The surface this nanobody covered is a patchwork: a helix presenting a tyrosine, neighbouring loops with backbone available for hydrogen bonding, and a strand carrying a leucine. It belongs to a glutaredoxin domain-containing protein from the bacterial candidate phyla. Every structure and outcome we will look at was computed, and no affinity was measured in an experiment.

The target sequence: MSKITIYSTATCGYCKMLKSYLQSKDIDYDEKHADQDQKLAEELYEKSGQLGVPFTIIEKEDGTVEKVLGFDRNKINSVLGIA

The starting nanobody: EVQLVESGGGLVQAGDSLRLSCTASGRSFSDFPTAWFRQAPGKEREFVSVIDLLLDRTDYADSVRGRFSISADSAKNTVYLQMNSLKPEDTAVYYCAVSEIFLSFLPRGPDYYSHWGQGTQVTVSS

Here is the predicted structure of the unmutated complex.
Amino acid sequence: MSKITIYSTATCGYCKMLKSYLQSKDIDYDEKHADQDQKLAEELYEKSGQLGVPFTIIEKEDGTVEKVLGFDRNKINSVLGIA
Amino acid sequence: EVQLVESGGGLVQAGDSLRLSCTASGRSFSDFPTAWFRQAPGKEREFVSVIDLLLDRTDYADSVRGRFSISADSAKNTVYLQMNSLKPEDTAVYYCAVSEIFLSFLPRGPDYYSHWGQGTQVTVSS
């Protein structure tokens, strides 16, 4: 199973949309609240090069790590194999 | 696929107004943040304005704030840039662009935009 981590903030509309989308597909994820912890905001910047959210890290079973900037439904679907 | 066509450019005098249009074919603009950029001769492409209809947000470069207004007509699949009080420094090729990246902020950098029109020339003489 893929391990999914989403960096988010409380006021982020597209973060809510992404979470709702994944929930509608019965896909579990962990959340890192970048607005509540300065270390998480620094981690977001180090991994994505910017401070916008959502930012999603997908660790596949084969060891592949995919990074998705923003609510990019096409890329999320492609990486996770959602038709 | 998305194809973008700008129109409405022309030669005007300082103080005049112009309205630019960006019409998309293929897919609706309502799903994508849509922006105007401009490029003057010898300069880099610079952000002008952006609209995100899904979250009802707009933003403007400081140099045009208060003079330019971005809007959209979803039924016509068109985004407009109303340019008032034009100045010679507004002379540029104006491009519309769409982003497939939906973020907590409205993107101003051209690297966030995946589809671009061919541009329409705006020339403002003194």

Residues are numbered sequentially along each chain, without an antibody numbering scheme. At the start, the binder's CDR2 loop met the target's helix at Gly13 and Tyr14. Its CDR3 loop reached Cys12, Tyr14, Gly52, Val53 and the stretch from Leu69 to Phe71. Each mutant was built on the best design so far, the current lead, and compared with it. All substitutions were in the binder.

## Mutant 1: Leu55Met and Phe105Val

We began with Leu55 in CDR2, which rested on the target's Gly13 and Tyr14, and Phe105 in CDR3, which covered its Gly52. Changing them to methionine and valine gave a design superior by the score, and it became the current lead. Both new residues kept the same partners. Flexible methionine may have fitted the helix more closely, though either substitution could have supplied the gain.

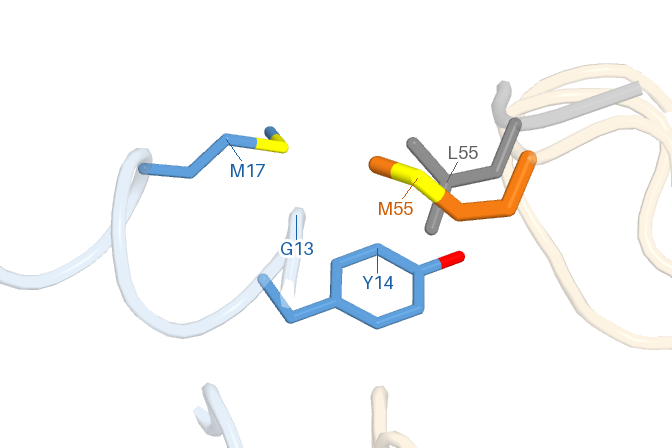
Leu55Met, with the old side chain in gray, the new one in orange and the target's Gly13, Tyr14 and Met17 in blue. In every panel, a dashed line is a polar contact in that particular model; the discussion ignores those that don't recur across predictions.

## Mutant 2: Leu54Val and Ser104Phe

Leu54 lay against the target's Tyr14 and Met17. Ser104 touched target Val53 and hydrogen-bonded to its backbone, including a link from backbone to backbone. By the score, this mutant was far inferior, and the model could not place it reliably on the target. Phenylalanine may have crowded a site suited to a small polar group, while valine shortened the reach toward the helix.

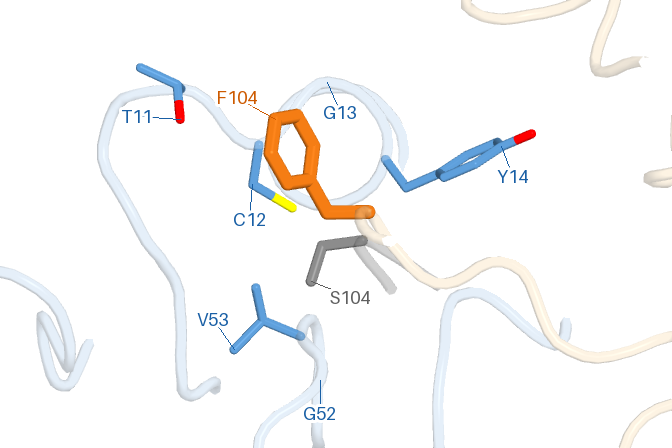
Ser104Phe near the target's Cys12, Tyr14 and Val53.

## Mutant 3: Arg27Lys, Leu103Met and Ser104Asp

Arg27 in CDR1 had no lasting contact with the target. Leu103 sat on the target's Gly52, Val53 and Leu69, and Ser104 was bonded to the Val53 backbone. The combination scored as superior and was carried forward. Lys27 stayed clear, and Met103 touched Gly52 and Leu69. Asp104 preserved the hydrogen bonds and added contact with target Cys12, so a short polar residue seemed at home there, although its share was not isolated.

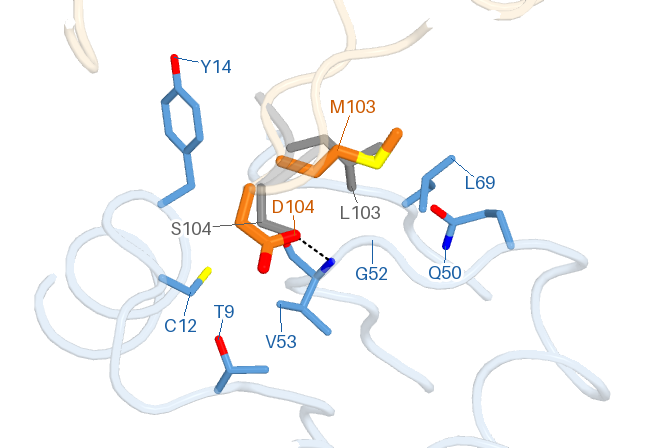
Leu103Met and Ser104Asp among the target's Cys12, Gly52, Val53 and Leu69.

## Mutant 4: Met103Asp

Here a single substitution replaced the methionine lying over the target's Gly52 and Leu69. The result was greatly inferior by the score, with no trustworthy binding arrangement. A carboxylate is costly to strip of water, and this largely nonpolar patch probably offered little in return.

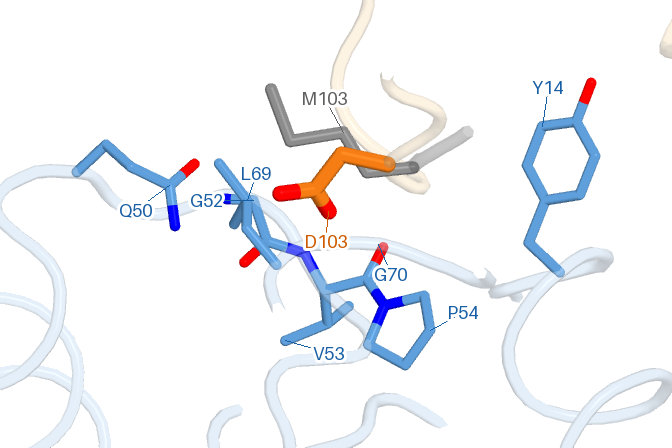
Met103Asp, overlaid on the earlier design's pose, near the target's Gly52, Val53 and Leu69.

## Mutant 5: Pro33Gln

Pro33, in CDR1, had no steady partner on the target. Glutamine there proved superior by the score and gave us a new lead. Gln33 only grazed target Tyr14, but other contacts shifted. The binder's Met103 reached Val53, and its Glu100 hydrogen-bonded to Asn74 while approaching the like-charged Asp72. Removing proline may have let the loops settle differently.

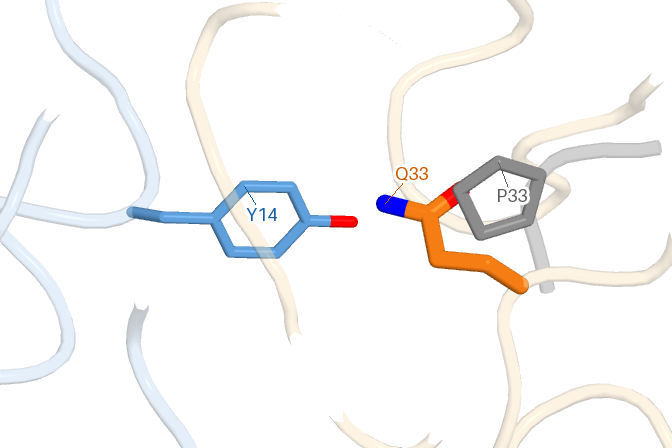
Pro33Gln beside the target's Tyr14.

## Mutant 6: Phe102Trp and Tyr112Phe

Phe102 nestled against the target's Tyr14 and Phe71, forming a backbone hydrogen bond with the latter, and Tyr112 touched target Leu69. The score put this pair far below the current lead. Both new residues kept those contacts, leaving the drop unexplained. Tryptophan's bulk and the missing tyrosine hydroxyl were both possible causes.

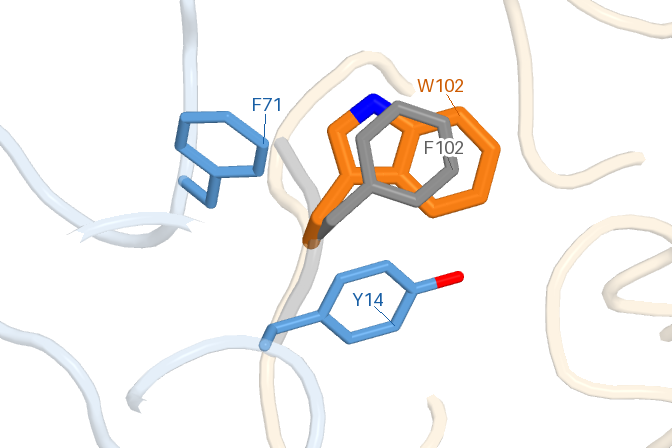
Phe102Trp with the target's Tyr14 and Phe71.

## Mutant 7: Ile101Lys, Met103Tyr and Asp104Phe

Ile101 leaned on the target's Leu69, Met103 spanned Gly52, Val53 and Leu69, and Asp104 touched Cys12 while bonding to Val53. Replacing all three was drastically inferior by the score, and no dependable complex emerged. A charge beside leucine and two large rings could each have disrupted the fit.

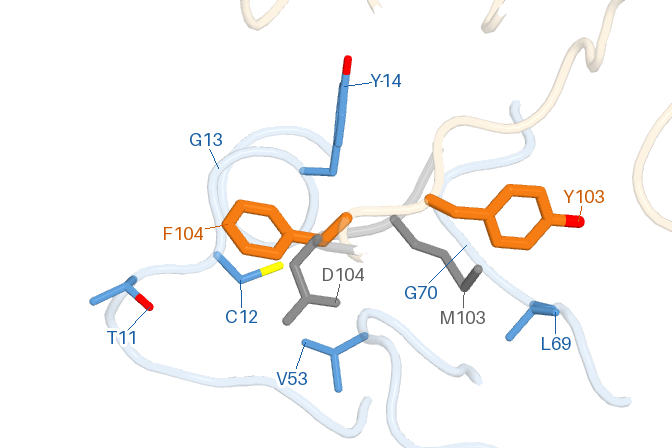
Asp104Phe and Met103Tyr, overlaid on the earlier design's pose, near the target's Cys12, Val53 and Leu69.

## Mutant 8: Asp52Tyr and Phe102Thr

Both original residues touched the target's Tyr14. Asp52 hydrogen-bonded to it, while Phe102 also engaged Phe71. This mutant scored as far inferior, and its position on the target was uncertain. Losing the aspartate's hydrogen bond, or shortening the side chain at 102, may have left Tyr14 poorly held.

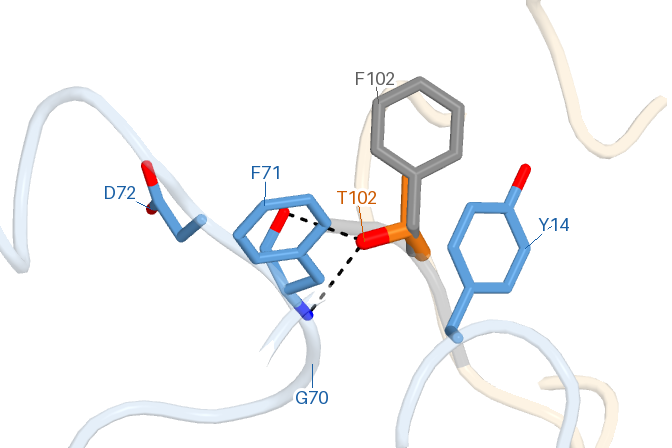
Phe102Thr near the target's Tyr14, Phe71 and Asp72.

## Mutant 9: Met55Leu and Ile101Thr

Met55 covered the target's Gly13 and Tyr14, and Ile101 met its Leu69. With leucine and threonine in their places, the design was inferior by a wide margin. Leu55 touched only Tyr14, and the binder's Met103 lost Val53. Thr101 still reached Leu69, but presumably made a poorer hydrophobic partner.

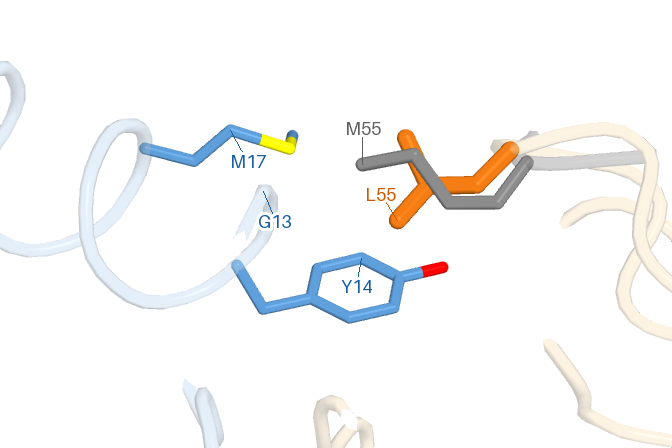
Met55Leu against the target's Gly13, Tyr14 and Met17.

## Mutant 10: Glu100Pro and Asp111Glu

Glu100 hydrogen-bonded to the target's Asn74 but sat near its negatively charged Asp72. Asp111 made no regular contact. The score judged this mutant superior, and it took over as the lead. Pro100 rested against Asp72, while Glu111 stayed off the target. Relieving charge repulsion, and perhaps stiffening CDR3, plausibly outweighed the lost hydrogen bond.

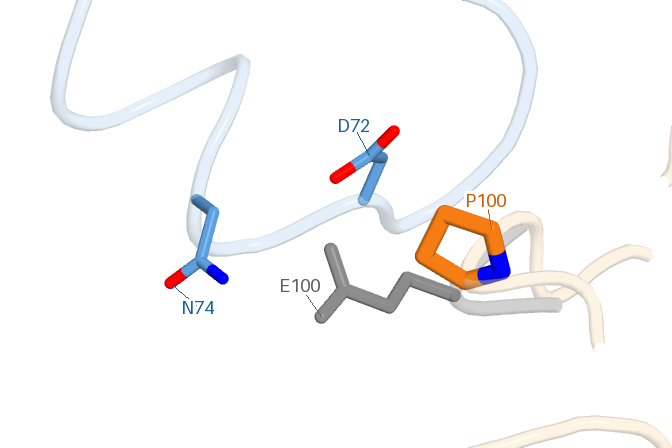
Glu100Pro beside the target's Asp72 and Asn74.

## Mutant 11: Arg57Lys, Ile101Thr and Met103His

Arg57 only brushed the target's Tyr14. Ile101 and Met103 shared target Leu69, with Met103 extending to Gly52 and Val53. The trio was far inferior by the score and yielded no convincing placement. Making both neighbours of Leu69 more polar was the likeliest cause, although Lys57 could not be excluded.

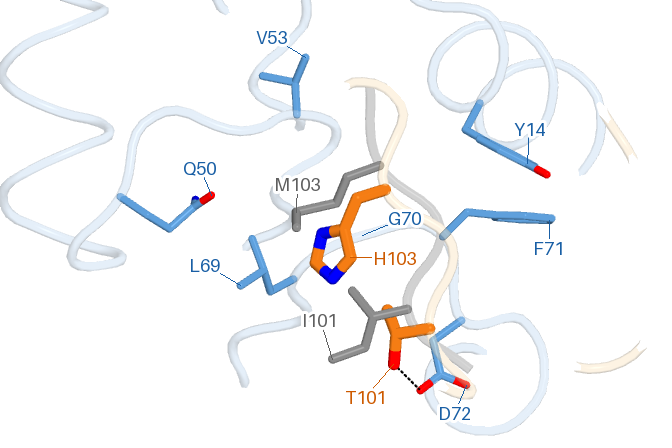
Met103His and Ile101Thr near the target's Val53, Leu69 and Phe71.

## Mutant 12: Arg57Tyr and Asp104Glu

Next, the lightly engaged Arg57, at the edge of target Tyr14, changed together with Asp104, the partner of target Cys12 and Val53. A sharply inferior score followed, with no reliable docking. Glutamate kept the charge but added a carbon, which may have overshot the hydrogen-bonding site. The tyrosine could also have interfered.

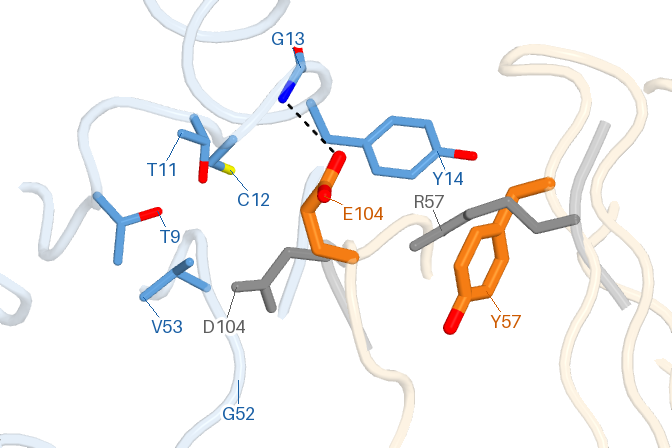
Asp104Glu and Arg57Tyr near the target's Cys12, Tyr14 and Val53.

## Mutant 13: Leu54Phe and Phe102Leu

Leu54 contacted the target's Tyr14 and Met17, and Phe102 its Tyr14 and Phe71. Exchanging the two residue types left the score about level, so the current lead stayed. Phe54 added Gly13, and Leu102 kept both partners and the backbone bond. Elsewhere, the binder's Met55 lost Gly13, Met103 lost Val53 and Asp104 lost Cys12. Gains and losses may have cancelled, and a ring at 102 appeared dispensable.

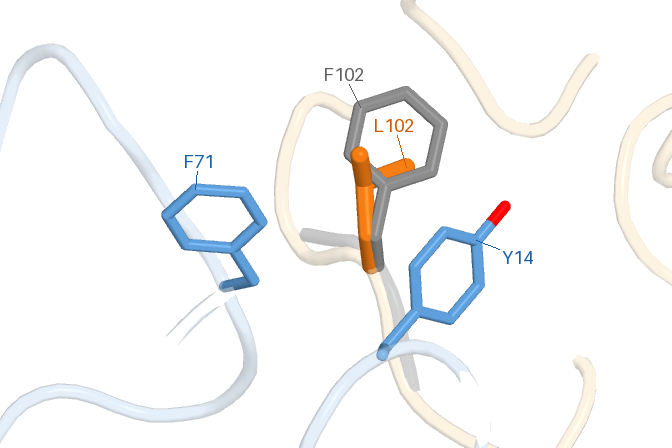
Phe102Leu with the target's Tyr14 and Phe71.

## Mutant 14: Met55Leu and Pro100Glu

These substitutions restored starting residues in place of Met55, on the target's Gly13 and Tyr14, and Pro100, on its Asp72. The mutant was inferior by the score. Leu55 again missed Gly13, and Glu100 regained both its bond to Asn74 and its uncomfortable proximity to Asp72. That fitted our earlier readings, without separating the two effects.

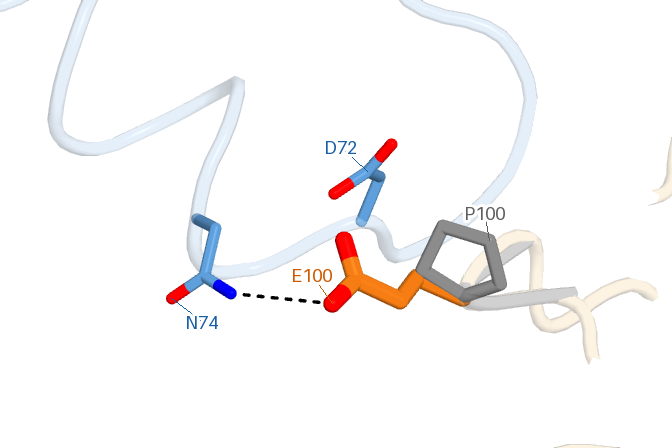
Pro100Glu beside the target's Asp72 and Asn74.

## Mutant 15: Gln33Leu and Phe102Lys

Gln33 skimmed the target's Tyr14, while Phe102 lay against Tyr14 and Phe71. This pair came out superior by the score, and we carried both forward. Leu33 had no persistent target contact. Lys102 gave up packing against Phe71 but retained the backbone bond and the Tyr14 contact. Its long chain may have lain along the tyrosine ring, with its charge suiting nearby Asp72, though no salt bridge was seen and the contacts did not explain the gain.

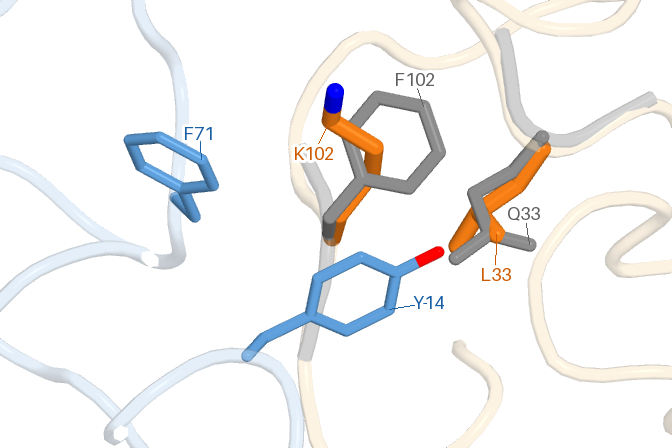
Phe102Lys and Gln33Leu near the target's Tyr14 and Phe71.

## Mutant 16: Leu54Ile, Lys102Asn and Tyr112Met

Leu54 touched the target's Tyr14 and Met17, Lys102 touched Tyr14 and bonded to Phe71, and Tyr112 met Leu69. By the score, changing all three was far inferior. Ile54 lost Met17, while Asn102 and Met112 kept their predecessors' partners. Reduced cover of the helix may have contributed, but one lost contact hardly explained so large a fall.

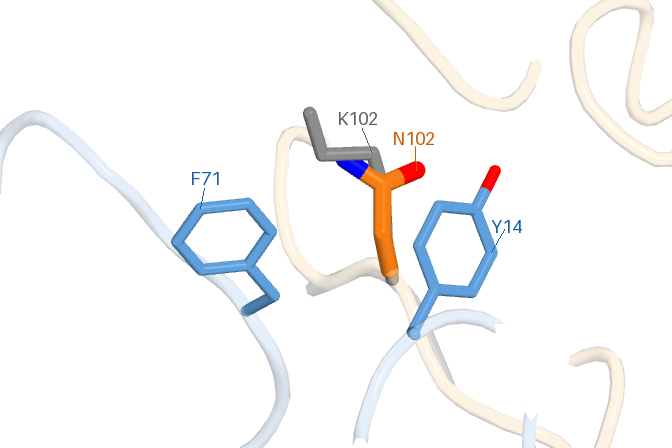
Lys102Asn with the target's Tyr14 and Phe71.

## The design and its target

The best design overall was mutant 15, far superior to the start by the score and with a confidently predicted interface. It carried Arg27Lys, Pro33Leu, Leu55Met, Glu100Pro, Phe102Lys, Leu103Met, Ser104Asp, Phe105Val and Asp111Glu.

Its sequence: EVQLVESGGGLVQAGDSLRLSCTASGKSFSDFLTAWFRQAPGKEREFVSVIDLLMDRTDYADSVRGRFSISADSAKNTVYLQMNSLKPEDTAVYYCAVSPIKMDVLPRGPEYYSHWGQGTQVTVSS

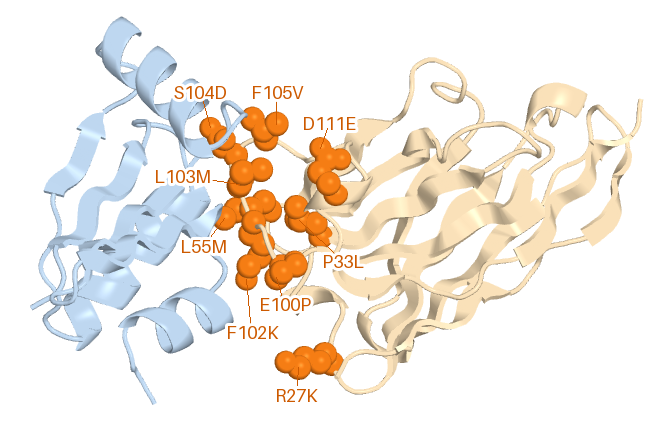
The whole final complex, with the target in pale blue, the binder in pale orange and the side chains that differ from the start as orange spheres.

What did this target want? Because most substitutions arrived in groups, the preferences remain inferences. At the target's helix, the predictions favored the binder's Asp52 hydrogen-bonding to Tyr14, with Leu54 and Met55 extending hydrophobic cover to Met17 and Gly13. Phenylalanine seemed tolerable at 54, whereas valine and isoleucine appeared only in much inferior designs.

In CDR3, they favored hydrophobic Ile101 and Met103 against the target's Leu69, with Met103 also reaching Gln50, Gly52 and Val53. Tyr112 flanked Leu69, and a small valine sufficed at 105 over Gly52. Binder positions 102 and 104 supplied backbone hydrogen bonds to target Phe71 and Val53. Lysine, leucine or phenylalanine suited 102, while 104 called for a short polar residue, aspartate or serine. Uncharged proline was favored at 100, and replacing proline at 33 helped from the margin.

The predictions argued against a negative charge facing the target's Asp72, polar or charged residues at binder positions 101 and 103, and long or bulky ones at 104. More tentatively, they discouraged tryptophan or short polar residues at 102, and any replacement of Tyr112.